Substitutions in a minibinder against a halobacterial DUF433 protein

The target is a DUF433 domain-containing protein from Halobacteria, possibly a single domain of it. Its binding site combines an extended C-terminal tail, a hydrophobic face on the preceding helix, and a polar patch formed by earlier loops and helices.

Target sequence: MTIVADEDILGGEPRVEGTRIGVRHIAGKVVSGGQTPAYVADQYDISLASVYEALSYYYANLEEMKGFERENAEAFERVHDDGLQPKEPVS

Starting 88-residue minibinder: EKWIAFHFDEKDKEGKEEFLRLAKKLGITVRRSDNPNVYFVKVADLKKLASPKQELRKRILASPQFAYDQDTGKPIPDFRDYLEALLQ

Predicted structure:
Amino acid sequence: MTIVADEDILGGEPRVEGTRIGVRHIAGKVVSGGQTPAYVADQYDISLASVYEALSYYYANLEEMKGFERENAEAFERVHDDGLQPKEPVS
Amino acid sequence: EKWIAFHFDEKDKEGKEEFLRLAKKLGITVRRSDNPNVYFVKVADLKKLASPKQELRKRILASPQFAYDQDTGKPIPDFRDYLEALLQ
Repeated sequence: MTIVADEDILGGEPRVEGTRIGVRHIAGKVVSGGQTPAYVADQYDISLASVYEALSYYYANLEEMKGFERENAEAFERVHDDGLQPKEPVS
Repeated sequence: EKWIAFHFDEKDKEGKEEFLRLAKKLGITVRRSDNPNVYFVKVADLKKLASPKQELRKRILASPQFAYDQDTGKPIPDFRDYLEALLQ
């Protein structure tokens, strides 16, 4: 199986092994965005098999995937509420 | 001046370090914020991503957890799509 999870990569989100492409990212494009698996495979430069494995994982683990979607939304909300501004350059 | 904010997962130090290294290598203007996990990228410099080998571009675009538009405060659902539209 090419779907793996490591806490120090993508915050532990399930991903295509050897990449930083998460199951949530692929499902977002295919399930929510209506894009074909073949198009997504090309866009992310991963195999079509990997895309289908990610979709299989997504549907087999809906509660887990909803959890990651909530975590991402909450992280965005904290950043948005902080009213952050660009400050000093990165040296 | 228009900025995109990139958020990095606090557990993903590698993603942040790789992004900063590649942005510096490519000459993309990056500014800090009061949040150590949020960096602002100058939109005018994003056109510099048109030139690099696809592999380098993919790595820099895969590093942040999410991005949002500073002006609207709204998330950018797929930054690759945003960049593609910008480079047209």

Initially, the binder loop from V30 to R32 pairs its backbone with the target's tail, while binder W3 and F40 rest against target P86. Binder F66 and Y68 cover the helix around target F76, and salt bridges reach target R20, K29 and D45. All structures here are predicted, and the binding outcomes are computed from them rather than measured. Each design builds on the current lead, the best sequence up to that point.

We begin with Q70→Y + D81→N. Binder Q70, in a loop, hydrogen-bonds to target Q85 and touches P86, while binder D81, in helix 4, forms a salt bridge with target K29. The binder bearing this pair is predicted to stick less well than the starting design, which stays. The model cannot place the variant reliably. Giving up both polar pairings is a plausible cost, but their shares cannot be separated.

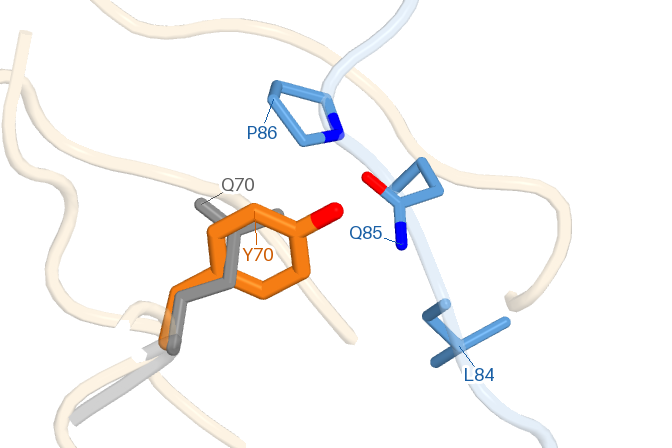
Q70→Y laid onto the earlier pose, with the old side chain gray, the new one orange, and target L84, Q85 and P86 blue. Only one of the repeated predictions is pictured each time, with dashes for its possible hydrogen bonds; the text goes by what most predictions agree on, which may be fewer bonds.

Next comes K11→E + R32→W, both in loops. Binder K11 grazes target E7 and D8, while binder R32 pairs its backbone with target K87 and E88 and lies against E88. The predicted effect on affinity is strongly detrimental, and the pair is dropped. No dependable arrangement emerges. Both substitutions remove positive charge near acidic target residues, and tryptophan may be too bulky beside the tail, though either explanation is conjecture.

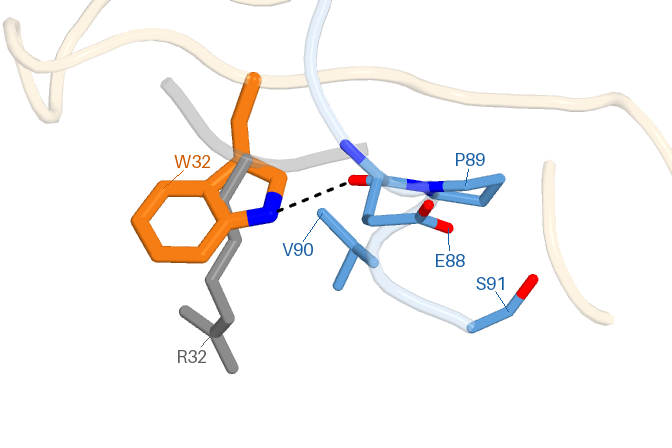
R32→W beside target E88, P89, V90 and S91.

In V30→P + R80→H, the loop valine touches target V90 and shares a backbone hydrogen bond with it, and the helix 4 arginine leans on target Y44. For this variant the computed affinity improves, making it the current lead. P30 keeps the valine's interactions, and binder H80 sits against target Q43. Binder K58 also reaches target Y44, and binder D81 hydrogen-bonds to target Q35. Proline may stiffen the loop in a shape suited to the tail, or the shorter histidine may fit the polar patch better.

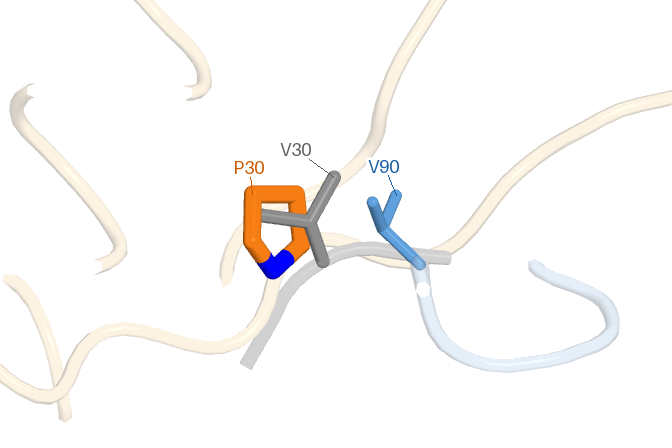
V30→P beside target V90.

F66→Y adds a hydroxyl to the strand 3 ring that covers target A75, F76 and V79. After this substitution, the binder is expected to lose affinity relative to the current lead, so phenylalanine stays. Y66 keeps target F76 and hydrogen-bonds to target H80, but the binder shifts. Its H7 leaves target V79, its K58 leaves target Y44, and its D12 loses the salt bridge to target R20. Accommodating a hydroxyl on this hydrophobic surface seems to cost more than the new bond returns.

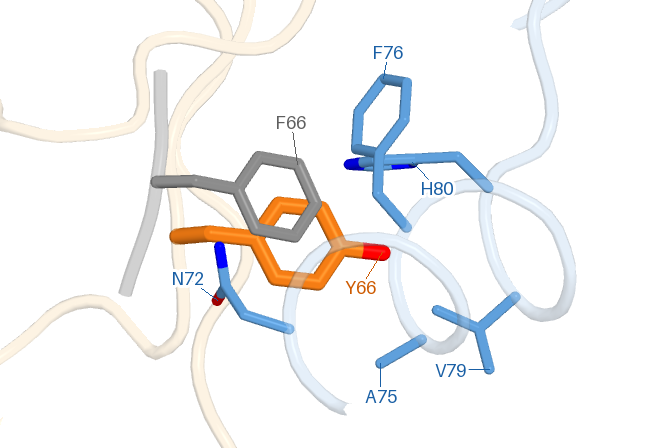
F66→Y among target A75, F76, V79 and H80.

P75→R replaces a loop proline resting on target F76. Incorporating it is predicted to boost affinity, and this becomes the current lead. R75 still lies against F76, and arginine can offer an aromatic ring both aliphatic packing and a cation–π interaction. That is only a possible reason, since the other changes look unfavorable: binder D78 stops packing against target K29, binder D81 loses target Q35, and binder E55 approaches the like-charged target D45.

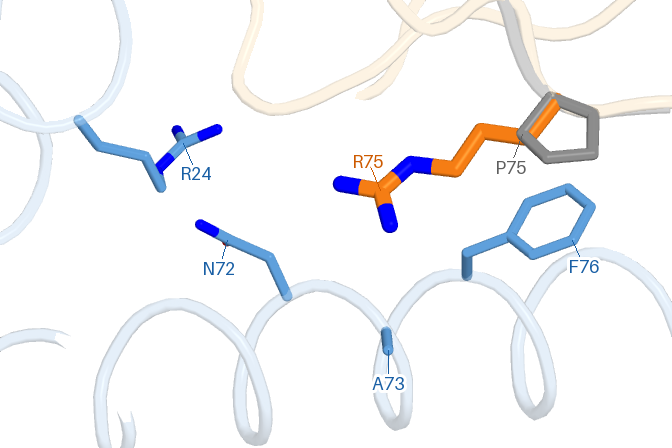
P75→R near target R24, N72, A73 and F76.

D12→N neutralizes a loop aspartate that touches target I9, hydrogen-bonds to the L10 backbone and forms a salt bridge with R20. According to the prediction, it makes the binder worse at holding the target, and it is discarded. N12 only skims this region, and the backbone of binder S63 also loses its bond to target R20. Because the two side chains are nearly the same size, the charge is probably what secures this loop.

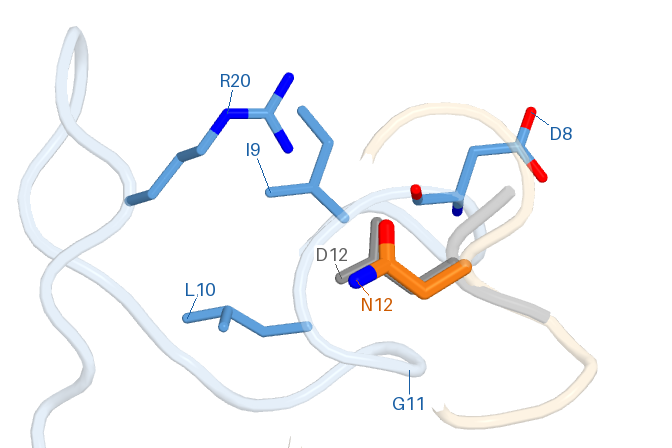
D12→N near target D8, I9, L10, G11 and R20.

R32→S + S63→N alters two loops. Binder R32 pairs with the tail backbone and lies against target E88 and V90, while the backbone of binder S63 hydrogen-bonds to target R20. The binder bearing both is predicted to stick better, and it becomes the current lead. S32 preserves the pairing and adds a hydrogen bond to the backbone of target E88. N63 keeps the existing bond, adds one to the backbone of target R20 and touches target H25. Packing between binder P30 and target V90 is lost, as is that between binder K58 and target D45. Short polar side chains that reach the target's backbone may explain the gain, though neither substitution is isolated.

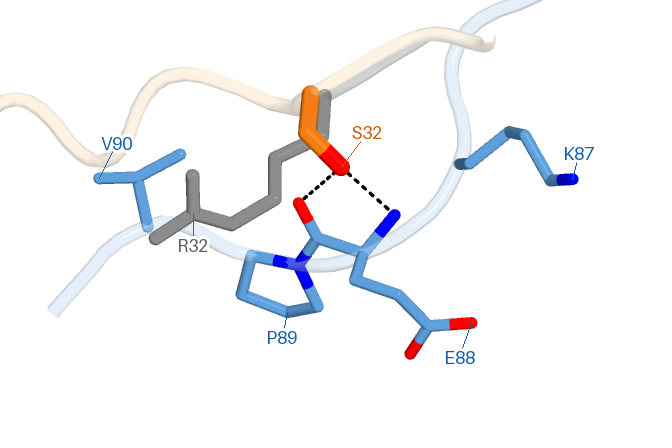
R32→S alongside target K87, E88, P89 and V90.

K58→N changes a helix 3 lysine that now only brushes target D45. The computed effect on affinity is strongly detrimental, so lysine stays. N58 and binder Q54 both hydrogen-bond to the backbone of target Q43, and binder N63 settles against target R20. These added contacts do not explain the loss. Perhaps the positive charge near D45 matters even without close contact.

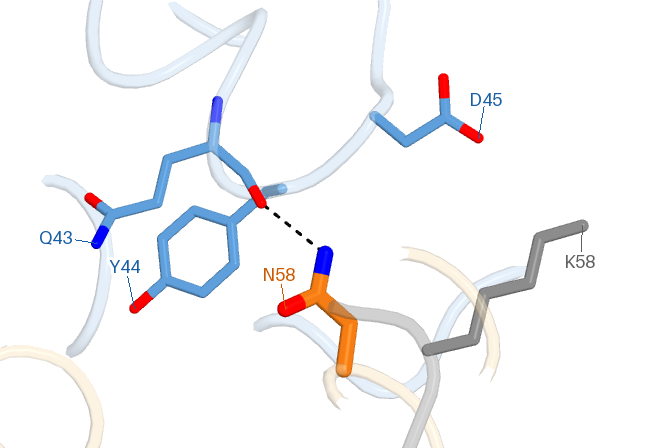
K58→N near target Q43, Y44 and D45.

In R31→Y + L87→V, the loop arginine runs along target P86 through P89 and hydrogen-bonds to the K87 backbone, while the helix 4 leucine has no lasting contact with the target. For this variant the modelled affinity declines, and neither substitution is kept. Y31 retains most of the packing but loses target K87, and binder L20 parts from target V90. Binder V87 remains off the interface. A rigid ring probably follows the tail less well than arginine, although the valine could affect the binder's own fold.

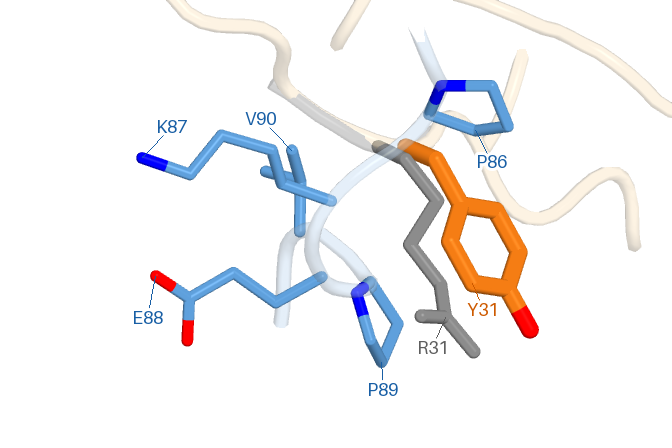
R31→Y along target P86 through V90.

K58→N + Q70→H changes the lysine near target D45 together with the glutamine that hydrogen-bonds to target Q85. After these substitutions, the binder is expected to show a loss in affinity, leaving the current lead in place. N58 bonds to the backbones of target Q43 and Y44 and touches Y44, while H70 keeps the bond to target Q85 and adds packing against it. The loss is milder than with K58→N alone, so histidine may compensate in part, though N58 also sits differently here.

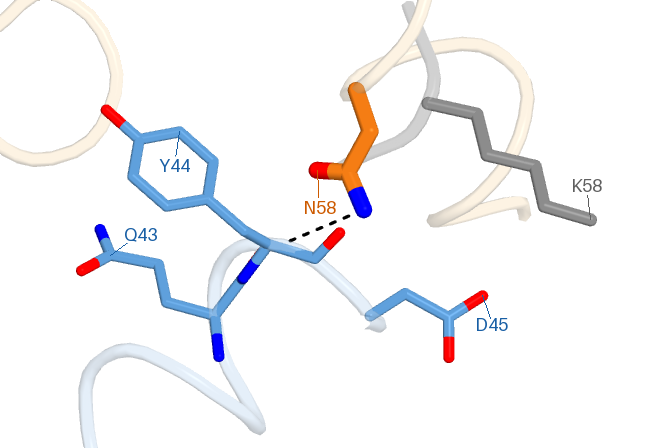
K58→N in the paired design, with target Q43, Y44 and D45.

K53→S + Y68→V replaces a helix 3 lysine with no regular target partner and a strand 3 tyrosine that covers target F76 and H80. Incorporating the pair is predicted to reduce affinity sharply, and it is set aside. S53 remains uninvolved, and V68 reaches only F76. Binder Q70 loses its bond to target Q85, and binder D9 leaves target G11. Valine is probably too short to replace the ring, although the serine may contribute.

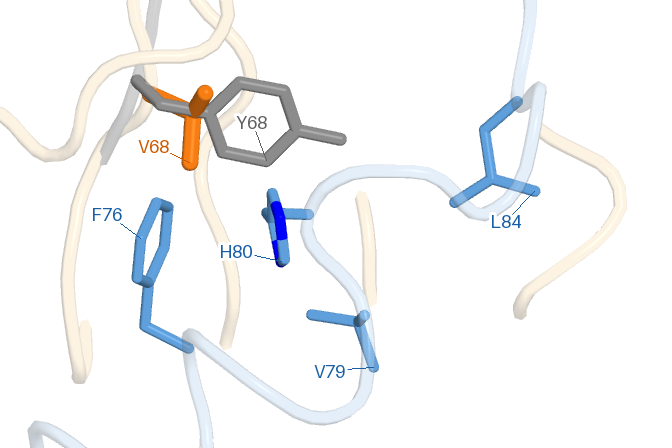
Y68→V facing target F76, V79, H80 and L84.

K53→G + E84→Y changes the same lysine along with a helix 4 glutamate that grazes target Q43. According to the prediction, the pair weakens the binder's hold, so the current lead stands. G53 makes no lasting contact, and Y84 merely skims target Y39 and Q43. The contacts offer little explanation, but glycine may destabilize helix 3 while the new ring adds almost nothing.

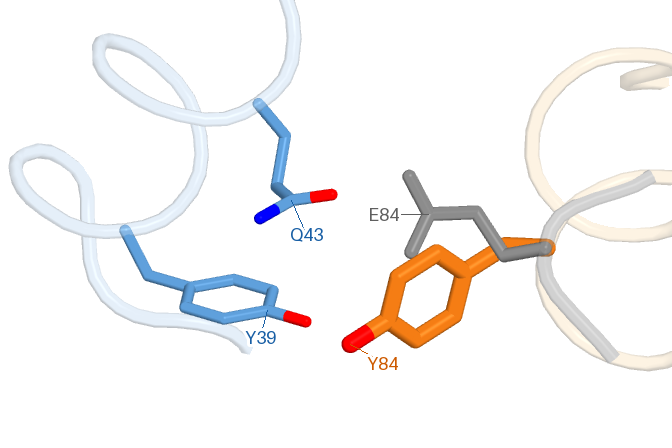
E84→Y near target Y39 and Q43.

W3→F shrinks the strand 1 aromatic that rests on target P86. The binder bearing it is predicted to stick less well, and tryptophan is retained. F3 still touches P86, and contacts even appear elsewhere, including binder Y68 with target V79, so the cause is not obvious. The broader indole may simply cover the proline better.

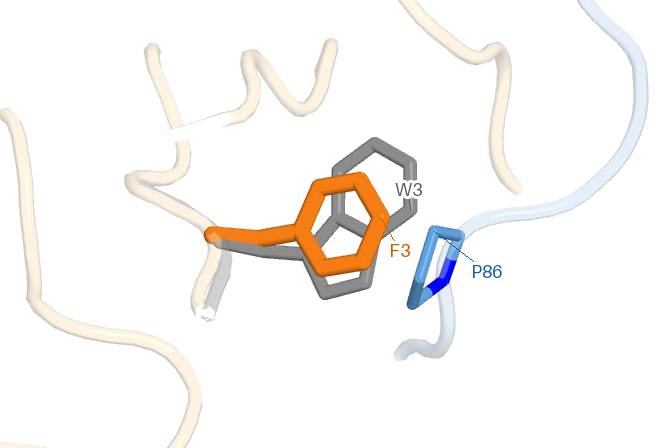
W3→F against target P86.

F66→W enlarges the ring lying across target A75, F76 and V79. The expected effect on affinity is severely detrimental, and the substitution is rejected. The variant cannot be positioned with confidence. Taken with the tyrosine result, this suggests a snug hydrophobic site that tolerates little extra bulk or polarity.

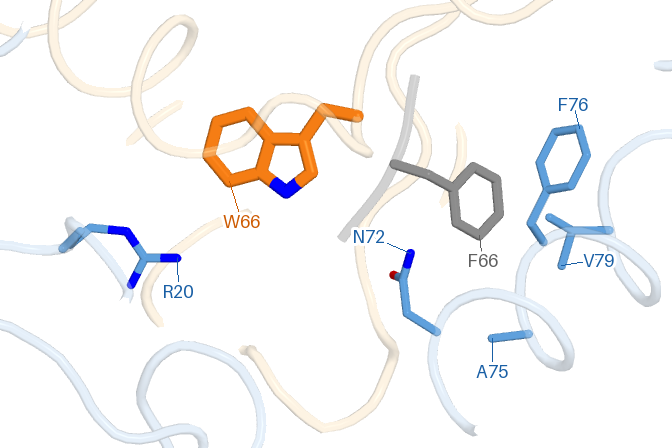
F66→W among target R20, N72, A75, F76 and V79.

R31→H + K53→Y revisits the arginine stretched along target P86 through P89 and the lysine outside the interface. For this variant the predicted affinity declines, and the current lead is unchanged. H31 keeps the bond to the backbone of target K87 and touches E88 and P89, but no longer packs against P86 or K87. Binder L20 again loses target V90, and Y53 only grazes target Q43. The resemblance to R31→Y suggests that arginine's reach matters, although both designs carry a second substitution.

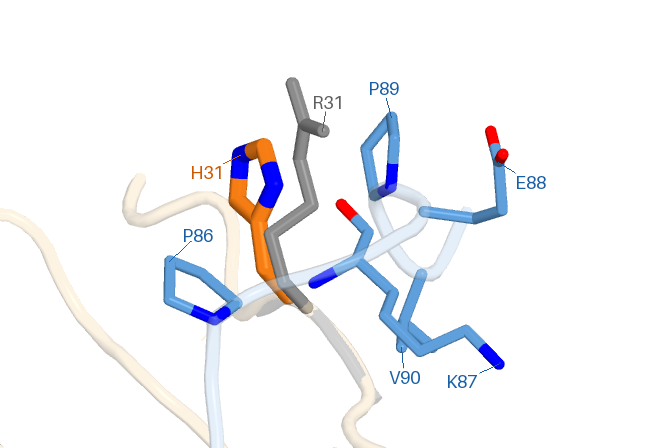
R31→H along target P86 through V90.

In E14→Q + Q54→S, the helix 1 glutamate touches target I9 and forms a salt bridge with target R20, while the helix 3 glutamine has no persistent target contact. After this pair, the binder is expected to show a large loss in affinity, and neither is adopted. Q14 keeps I9 but offers R20 only a neutral hydrogen bond, and S54 stays clear of the target. As with D12→N, losing negative charge beside R20 is the likely cause, though serine could also weaken its helix.

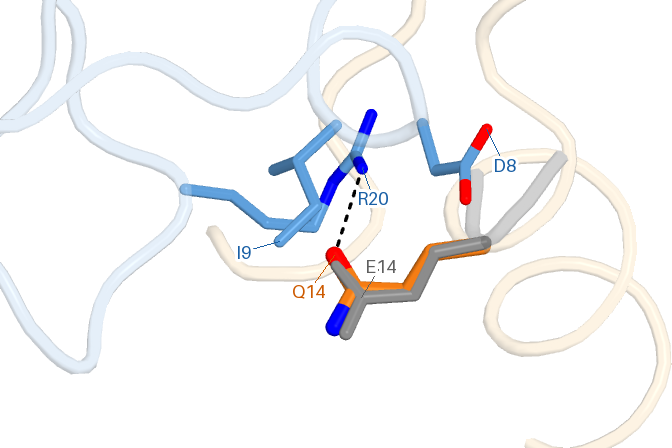
E14→Q near target D8, I9 and R20.

The best design overall carries V30→P + R32→S + S63→N + P75→R + R80→H. Its interface is modelled with confidence, and it is predicted to bind far better than the starting design.

Final sequence: EKWIAFHFDEKDKEGKEEFLRLAKKLGITPRSSDNPNVYFVKVADLKKLASPKQELRKRILANPQFAYDQDTGKRIPDFHDYLEALLQ

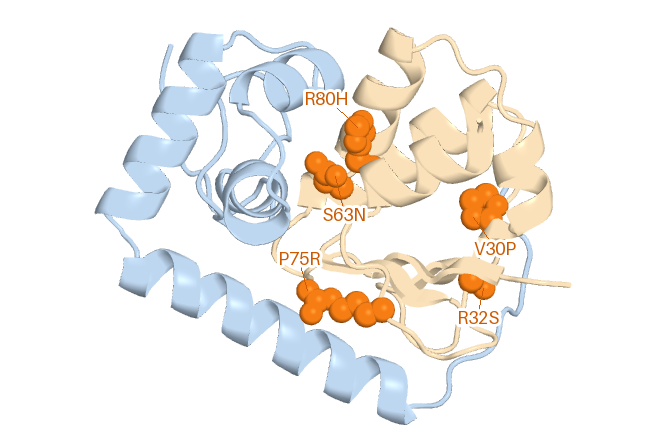
The final complex, with the target pale blue, the binder pale orange, and side chains that differ from the start as orange spheres.

Along the target's tail, the predictions favor backbone pairing through binder positions 30 to 32, with a long arginine at 31 and a broad tryptophan at 3 over target P86. Binder F40 also lies there, but is untested. On the helix around target F76, they favor phenylalanine at binder position 66, arginine at 75 and probably tyrosine at 68. In the polar patch, they favor complementary charge: acids at binder 12 and probably 14 facing target R20, lysine at 58 near target D45, and, less certainly, acids at 78 and 81 facing target K29. Binder P30 with H80, and S32 with N63, are supported only as pairs.

The predictions argue against neutralizing those charges, enlarging the ring at 66, shrinking the aromatics at 3 and 68, or putting rings at 31 and 32. On this target, an extra hydrogen bond is not expected to make up for disturbed packing or a lost complementary charge.